# Side-chain changes in a minibinder against NlpE

The target is the copper resistance protein NlpE from Bacteroidota.

Target sequence: MKTCFILGCALFGMAACKNNTSKNGASAAKDISGCYHFIHDKDTVFLHLTAAGKTVTGTLSYNYFEKDKSTGSIKGKLYGDTIIADYRFTSEGMESVRQVALLKKGDTLVEGYGDVTEQNGKMVFTNPDSLVYNNDNVLQRTDCP

Starting minibinder sequence: QPLSLREFLALFEEFQEAAGQREERRRLREQLKRQVQLLESSSSIEMPWLVRSARARIAVADAEEAQ

This is the structural model for those sequences.
Amino acid sequence: MKTCFILGCALFGMAACKNNTSKNGASAAKDISGCYHFIHDKDTVFLHLTAAGKTVTGTLSYNYFEKDKSTGSIKGKLYGDTIIADYRFTSEGMESVRQVALLKKGDTLVEGYGDVTEQNGKMVFTNPDSLVYNNDNVLQRTDCP
Amino acid sequence: QPLSLREFLALFEEFQEAAGQREERRRLREQLKRQVQLLESSSSIEMPWLVRSARARIAVADAEEAQ
């Protein structure tokens, strides 16, 4: 008598292949969300980023040695791997607004720099498609406090 | 003699507007480069982001001229 009949579980094995799919859209947004920091000598930058779809929000602080601390919030959009956001911050007791640009490179976010102008009291990138993403501020993923 | 932040921004905007005017852009780039050095070394900068933005654009322009 053949024991191959007990392996009618072969049909079960085929059915198990159907259940591996999951919803991945929300996972992609979560992949960029989290905390990031840059630490070099006495300079620190800290970012807490939350992404929901193409909308990004968060907090951003710059603490450069012997400079005034800059701390505030970001609100902006994700364009592929690029974030362009308004950074509303306080420095020297005064509130200001400028744009900030961040490029996702693996598990890091690289700050972008380039041509700027003042527009209605806000510093904005003149040409956001031509920014330089250099190694001046490479934010590494870290635990959120 | 470092420029004020407003004067520095005006110089940087003038450099940006000189795109396609190679000699004028080179002259403005050298002025901008000198101001970046003065502002970095004096530690009196109140907007380090603006200075970093200018430095990044100077580096691109220097690389383009070396070609």

All structures and binding outcomes described here are computed predictions, not measurements.

## 1. L9H, R52L and R57Q

In the starting design, our first lead, L9 of helix 1 rests against target V116 and M123. On binder helix 3, R52 meets target Y64 and Y113, while R57 touches target G114 and forms a salt bridge with D115.

The prediction marks this mutant as a much worse binder, with no reliable placement on the target. Lost hydrophobic packing or the missing salt bridge could be responsible, but the changes cannot be separated.

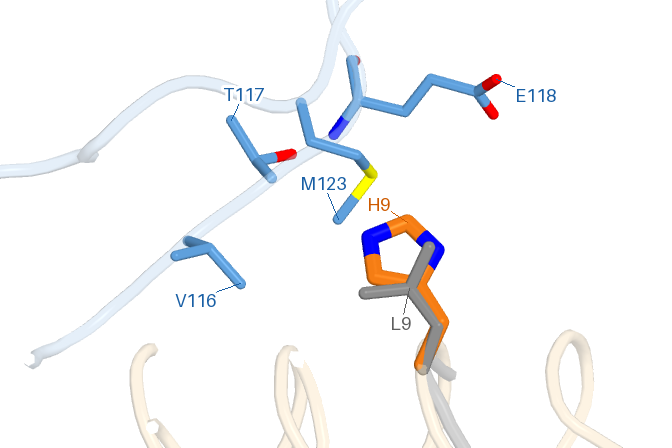
L9H overlaid on the earlier pose near target V116 and M123, with the old side chain gray, the new one orange and target residues blue. Here and below, any dashes link polar atoms that lie close in one sampled model; a bond that most other predictions lack is treated as absent in the text.

## 2. L50V

Binder L50, on helix 3, lies against target M123. For L50V, predicted affinity declines sharply, and no convincing complex forms. Valine is shorter and less suited to a helix, so reach or helix stability may suffer.

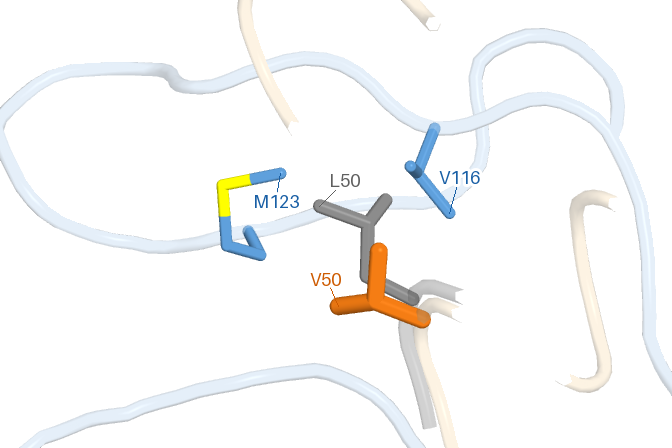
L50V near target V116 and M123.

## 3. F12Y

Binder F12, on helix 1, contacts target V116. Built from the current lead, F12Y is predicted to be by far the weaker binder, and its position is uncertain. The added hydroxyl may be hard to accommodate in nonpolar surroundings.

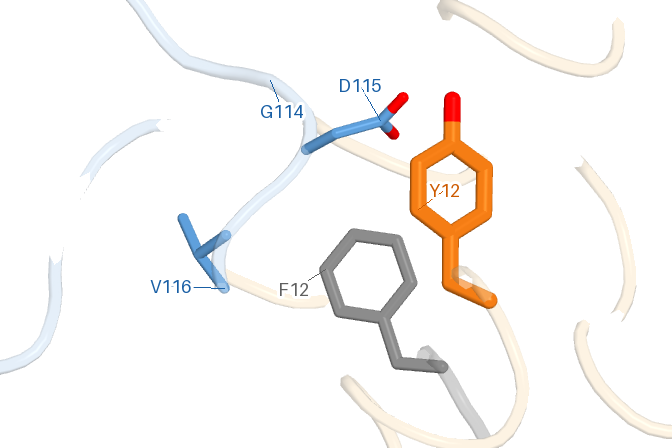
F12Y overlaid on the earlier pose near target G114, D115 and V116.

## 4. L5P, Q16P and A19E

Binder Q16, on helix 1, touches target D115 and hydrogen-bonds to T126 and the V116 backbone. The binder's L5, in the same helix, and A19, in a loop, have no lasting target contact.

The mutant behaves in the model as a compromised binder, without a dependable pose. Prolines could distort helix 1, and P16 cannot make glutamine's hydrogen bonds, though no change is tested alone.

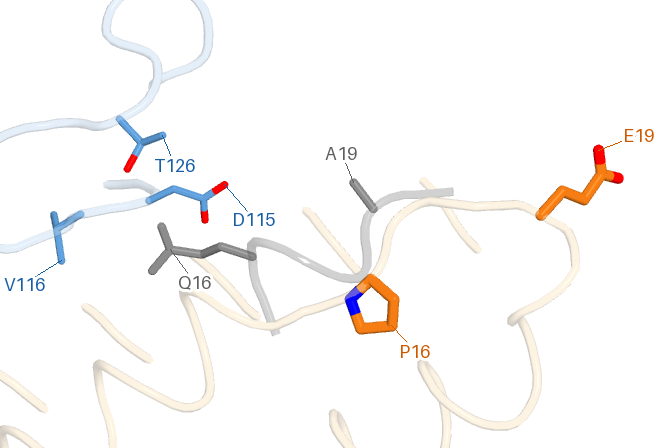
Q16P and A19E overlaid on the earlier pose near target D115, V116 and T126.

## 5. L50D

Here binder L50, the neighbor of target M123, becomes aspartate. The prediction is for a much worse binder that the model cannot dock reliably. A short, charged side chain is probably a poor substitute for leucine beside methionine.

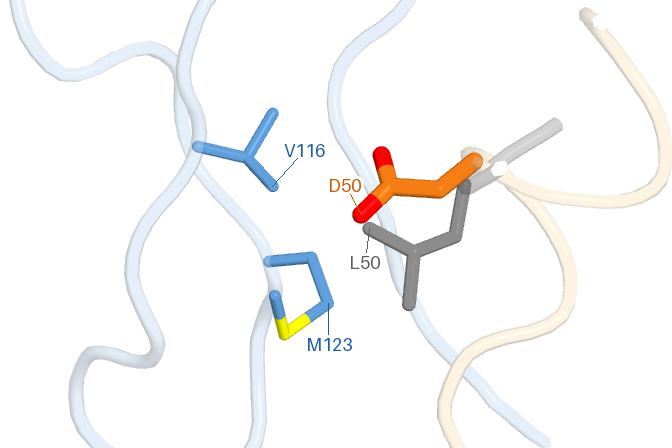
L50D near target V116 and M123.

## 6. L9I

Binder L9, which touches target V116 and M123, is exchanged for its isomer. For L9I, predicted affinity improves, and the mutant becomes the current lead.

I9 retains only the M123 contact. Elsewhere, binder E13 and S53 gain hydrogen bonds to the backbones of target E118 and G114, respectively, and binder I45 meets target D68. The benefit may come from a small resettling of the whole interface.

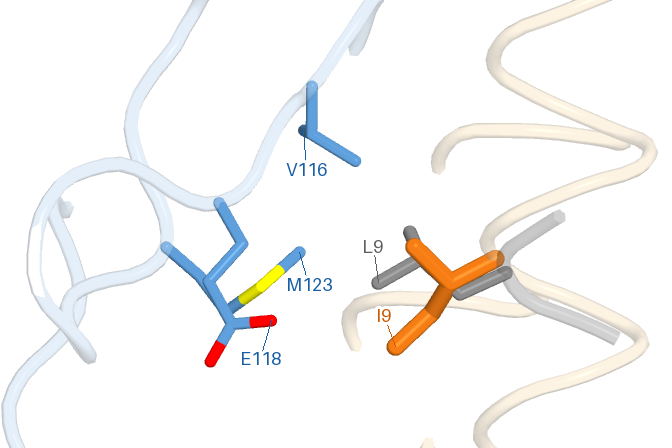
L9I near target V116, E118 and M123.

## 7. S53N

Binder S53, on helix 3, touches G114 in a target loop and hydrogen-bonds to its backbone. Relative to the current lead, S53N is the stronger predicted binder and is carried forward.

Asparagine keeps the bond and also reaches target Y113, although binder Q16 loses its bond to target T126. The larger polar side chain seems to fit this loop more fully.

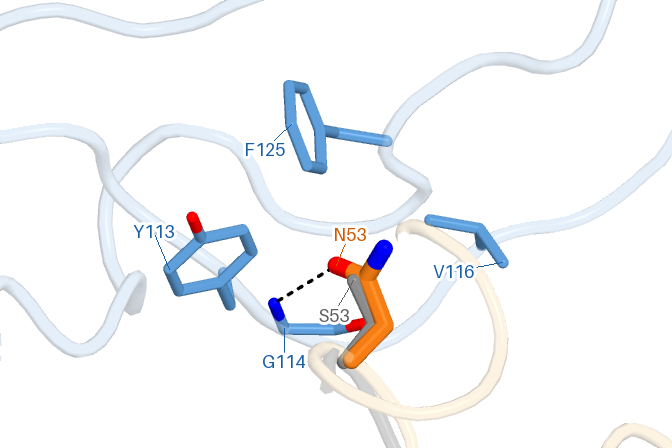
S53N near target Y113, G114, V116 and F125.

## 8. E46D

Binder E46, on helix 3, has no persistent target contact. E46D behaves as a poorer binder in the prediction.

Aspartate touches target K67 and D68 and hydrogen-bonds to the D68 backbone, but this brings two negative charges together. Their repulsion plausibly outweighs the new contacts.

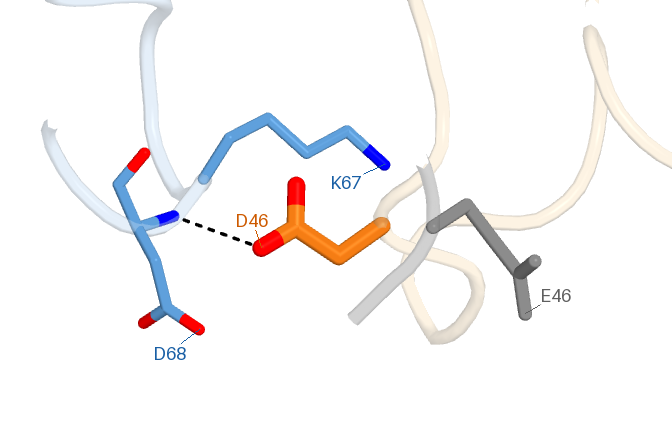
E46D near target K67 and D68.

## 9. E13Q, I45F and N53A

Binder E13, on helix 1, hydrogen-bonds to target T117, and binder I45, on helix 3, grazes target D68. Binder N53 holds the target's Y113 and G114.

This combination is predicted to be a much worse binder and has no trustworthy pose. Alanine cannot supply the side-chain bond to G114, a possible cause, but this mutant alone cannot apportion the loss.

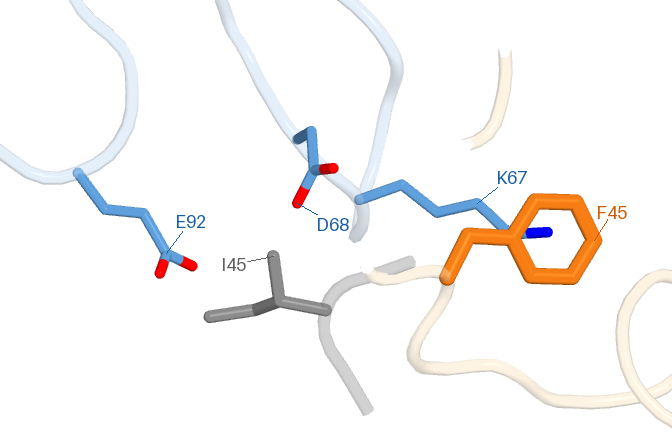
I45F overlaid on the earlier pose near target K67, D68 and E92.

## 10. W49M, L50V and N53F

Binder W49, on helix 3, nestles among target R98, Y113, V116, M123 and F125. Binder L50 now only brushes V116 and M123, and N53 bonds to the target's G114 backbone.

For this mutant, predicted affinity falls steeply, and no clear pose emerges. Losing the broad tryptophan ring and the polar amide may both hurt, but L50V was already damaging alone.

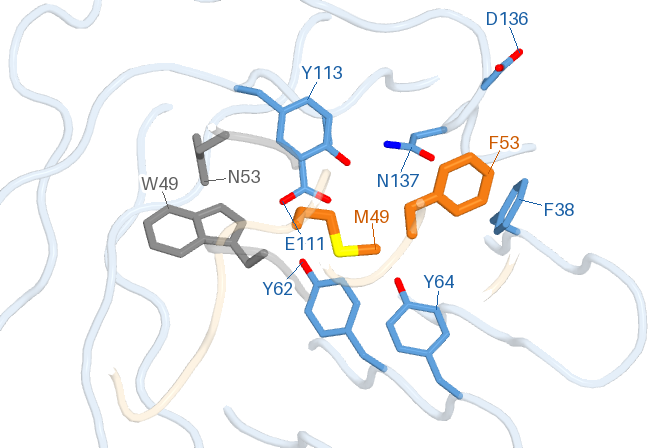
W49M and N53F near target Y62, Y64, Y113 and D136.

## 11. R34E, I45M and N53S

Binder R34, on helix 2, makes no regular target contact. Binder I45 lightly meets target D68, and N53, against target Y113 and G114, reverts to serine.

Beside the current lead, this is much the weaker predicted binder, with no settled placement. Serine served in earlier leads, so the reversion seems insufficient to explain so large a loss, and the contacts offer no further answer.

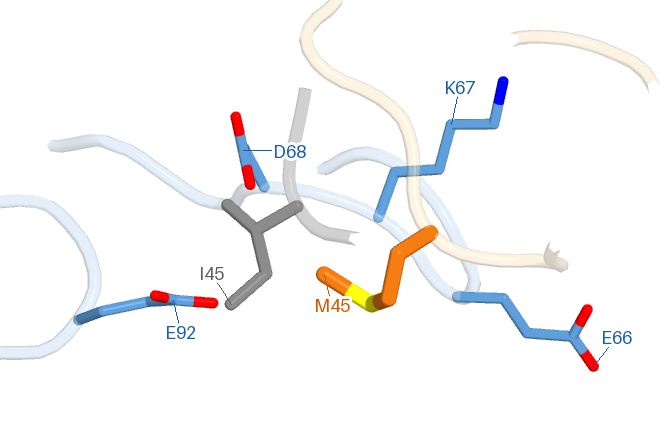
I45M overlaid on the earlier pose near target E66, K67, D68 and E92.

## 12. F12Y

F12Y returns, now alongside I9 and N53, with binder F12 still against target V116. It behaves as a severely compromised binder in the model, again lacking a credible pose. The repeat suggests that this site has little tolerance for a hydroxyl.

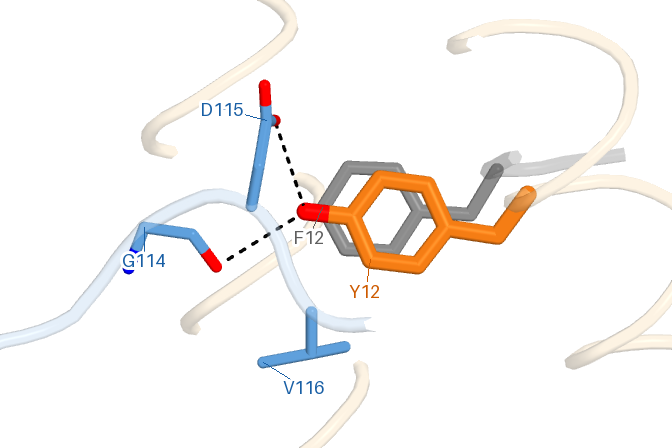
F12Y near target G114, D115 and V116.

## 13. E13Q

Binder E13, hydrogen-bonded to T117 on a target strand, becomes a neutral amide. The prediction points to a worse binder.

Q13 only skims target V116, T117 and E118, and binder I9 loses contact with target M123. The carboxylate is probably the better acceptor for T117 and may help keep helix 1 seated.

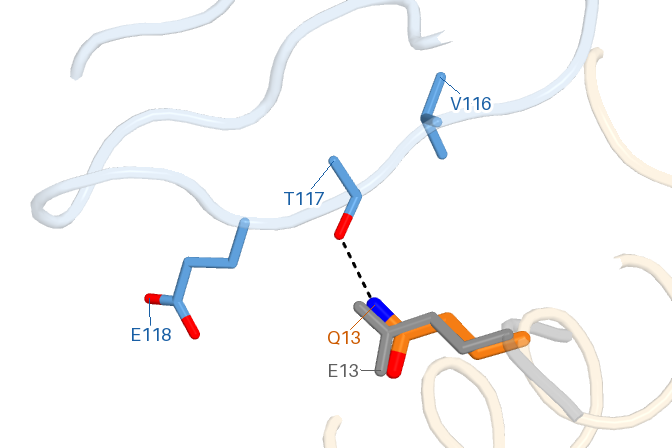
E13Q near target V116, T117 and E118.

## 14. L50E

Binder L50 is in light contact with target V116 and M123. For L50E, computed affinity drops greatly, and the binder cannot be placed with confidence.

Since valine, aspartate and glutamate all fare badly, leucine's size and hydrophobicity both appear to matter. Its sparse contacts hardly explain this, so it may also support the binder's fold.

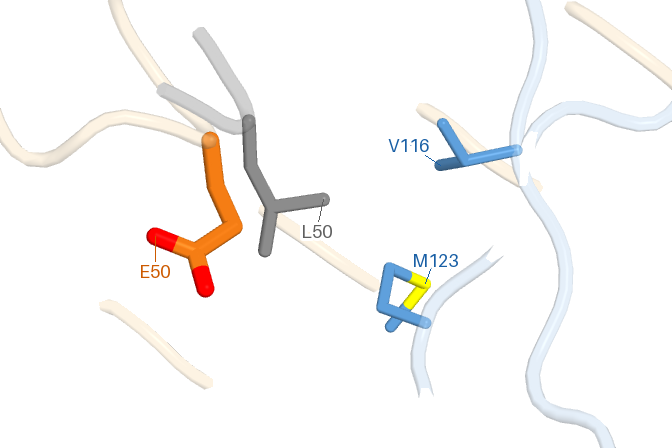
L50E near target V116 and M123.

## 15. M47Y

Binder M47, on helix 3, has no sustained target contact. Made from the current lead, M47Y is the weaker predicted binder.

Tyrosine also stays clear of the target, while binder Q16 regains its bond to target T126 and binder N53 reaches target V116. These contacts do not explain the decline.

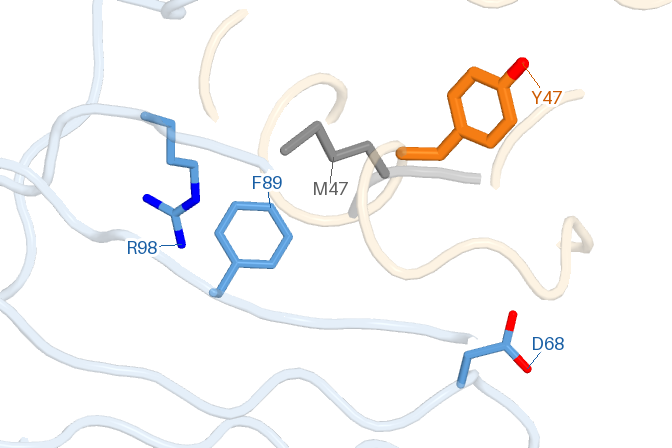
M47Y near target D68, F89 and R98.

## 16. N53A

Binder N53, which touches target Y113 and bonds to the G114 backbone, becomes alanine. The mutant behaves as a greatly weakened binder in the model, with no reliable pose.

Serine and asparagine can both donate that hydrogen bond, whereas alanine cannot, which suggests that the bond matters. This change could by itself account for mutant 9.

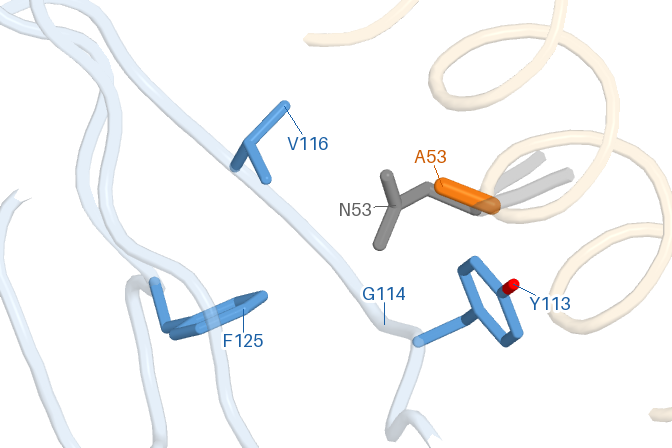
N53A near target Y113, G114, V116 and F125.

## 17. Q37R, I45F and P48Q

Binder Q37, on helix 2, has no consistent target contact. On binder helix 3, I45 grazes target D68 and P48 lies against target Y64.

The prediction marks this mutant as a much better binder, and it becomes the current lead with all three changes.

F45 settles against Y62, S70, Y87 and F89 on the target's strands, Q48 meets target K67, and R37 makes no steady contact. Binder E46 gains a hydrogen bond to target S96, while binder R52 loses its bond to Y64 and its packing against D136. A phenyl ring on this aromatic patch is an attractive explanation, but removing proline from the helix may also help, and neither change is isolated.

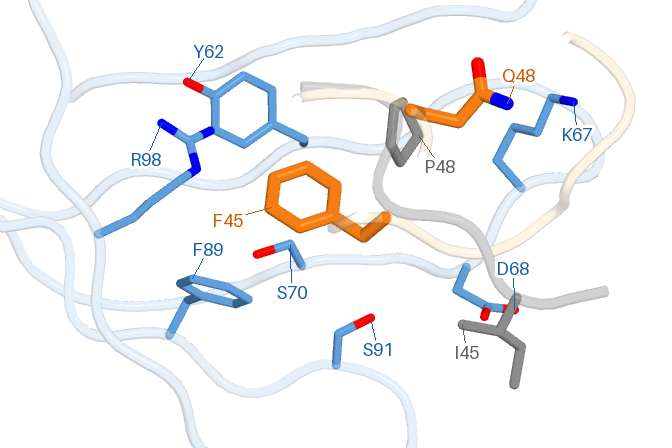
I45F and P48Q, with the old binder overlaid on the new pose, near target Y62, K67, S70 and F89.

## 18. S41Y

Binder S41, in the loop before helix 3, just brushes target K67. For S41Y, predicted affinity holds about steady, and the lead is unchanged.

Y41 hydrogen-bonds to K67 through its own backbone, so the ring probably adds little.

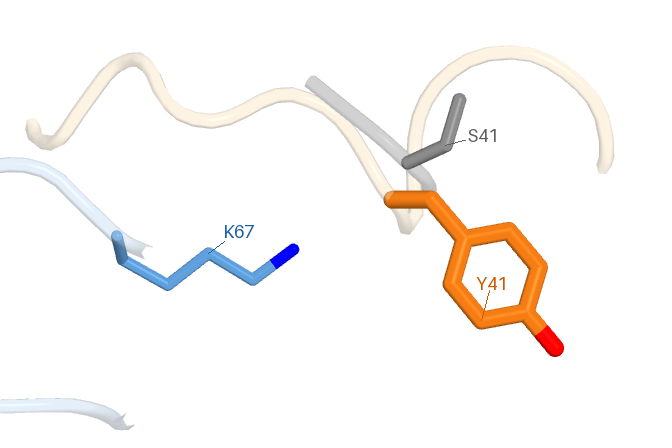
S41Y near target K67.

## 19. S41R, S43D and F45Y

In the binder loop, S41 skims target K67 and S43 shares a backbone-to-backbone hydrogen bond with target D68. Binder F45 occupies the aromatic patch.

Built from the current lead, this mutant is predicted to be neither clearly stronger nor weaker, and it is not carried forward.

R41 bonds to K67 through its backbone, D43 keeps the D68 bond, and Y45 preserves the ring's contacts while adding a hydrogen bond to target R98. However, binder E40 and Q48 lose their links to K67, and binder E46 loses its bond to S96. Gains and losses may cancel.

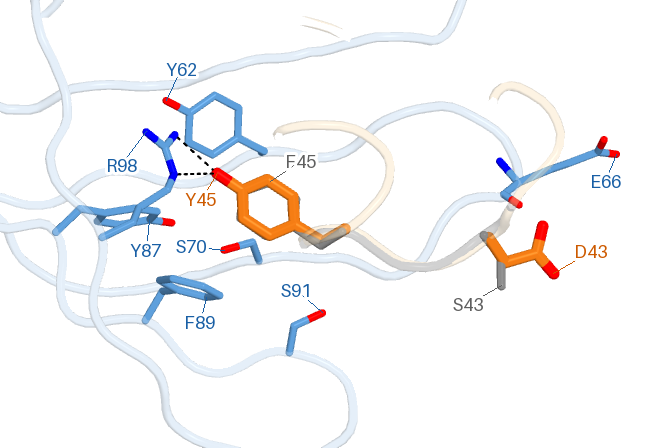
F45Y and S43D near target Y62, Y87, F89 and R98.

## What the predictions favor against NlpE

The best design is mutant 17, which carries L9I, Q37R, I45F, P48Q and S53N. It has a confidently modelled interface and is predicted to bind far better than the starting design.

Final sequence: QPLSLREFIALFEEFQEAAGQREERRRLREQLKRQVRLLESSSSFEMQWLVRNARARIAVADAEEAQ

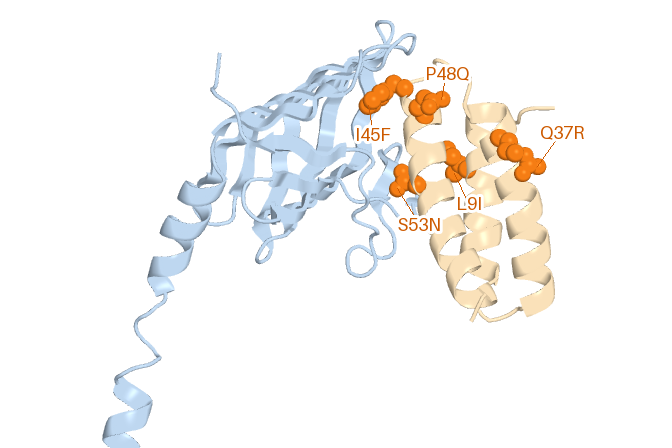
The final complex, with the target pale blue, the binder pale orange and side chains that differ from the start as orange spheres.

The predictions favor hydrophobic side chains around target V116 and M123: isoleucine at binder position 9, phenylalanine at 12 and leucine at 50. Binder W49 spans this surface and reaches target Y113 and F125, though it is never varied alone. An aromatic ring at binder position 45, phenylalanine or apparently tyrosine, suits the patch formed by target Y62, Y87 and F89.

Polar contacts complete the interface. Glutamate is favored at binder position 13 for target T117, and a hydrogen-bond donor at 53, preferably asparagine, for the G114 backbone. The best design also retains Q16 against the target's V116 backbone, and R52 and R57 in salt bridges with target D136 and D115, although their separate contributions are untested. The binder loop holds target K67 and D68 through its backbone and seems tolerant of different side chains.

The predictions argue against tyrosine at binder positions 12 and 47, glutamine at 13, aspartate at 46 near target D68, valine or an acid at 50, and alanine at 53. Prolines in helix 1 are also suspect, though they appear only in combination with other changes.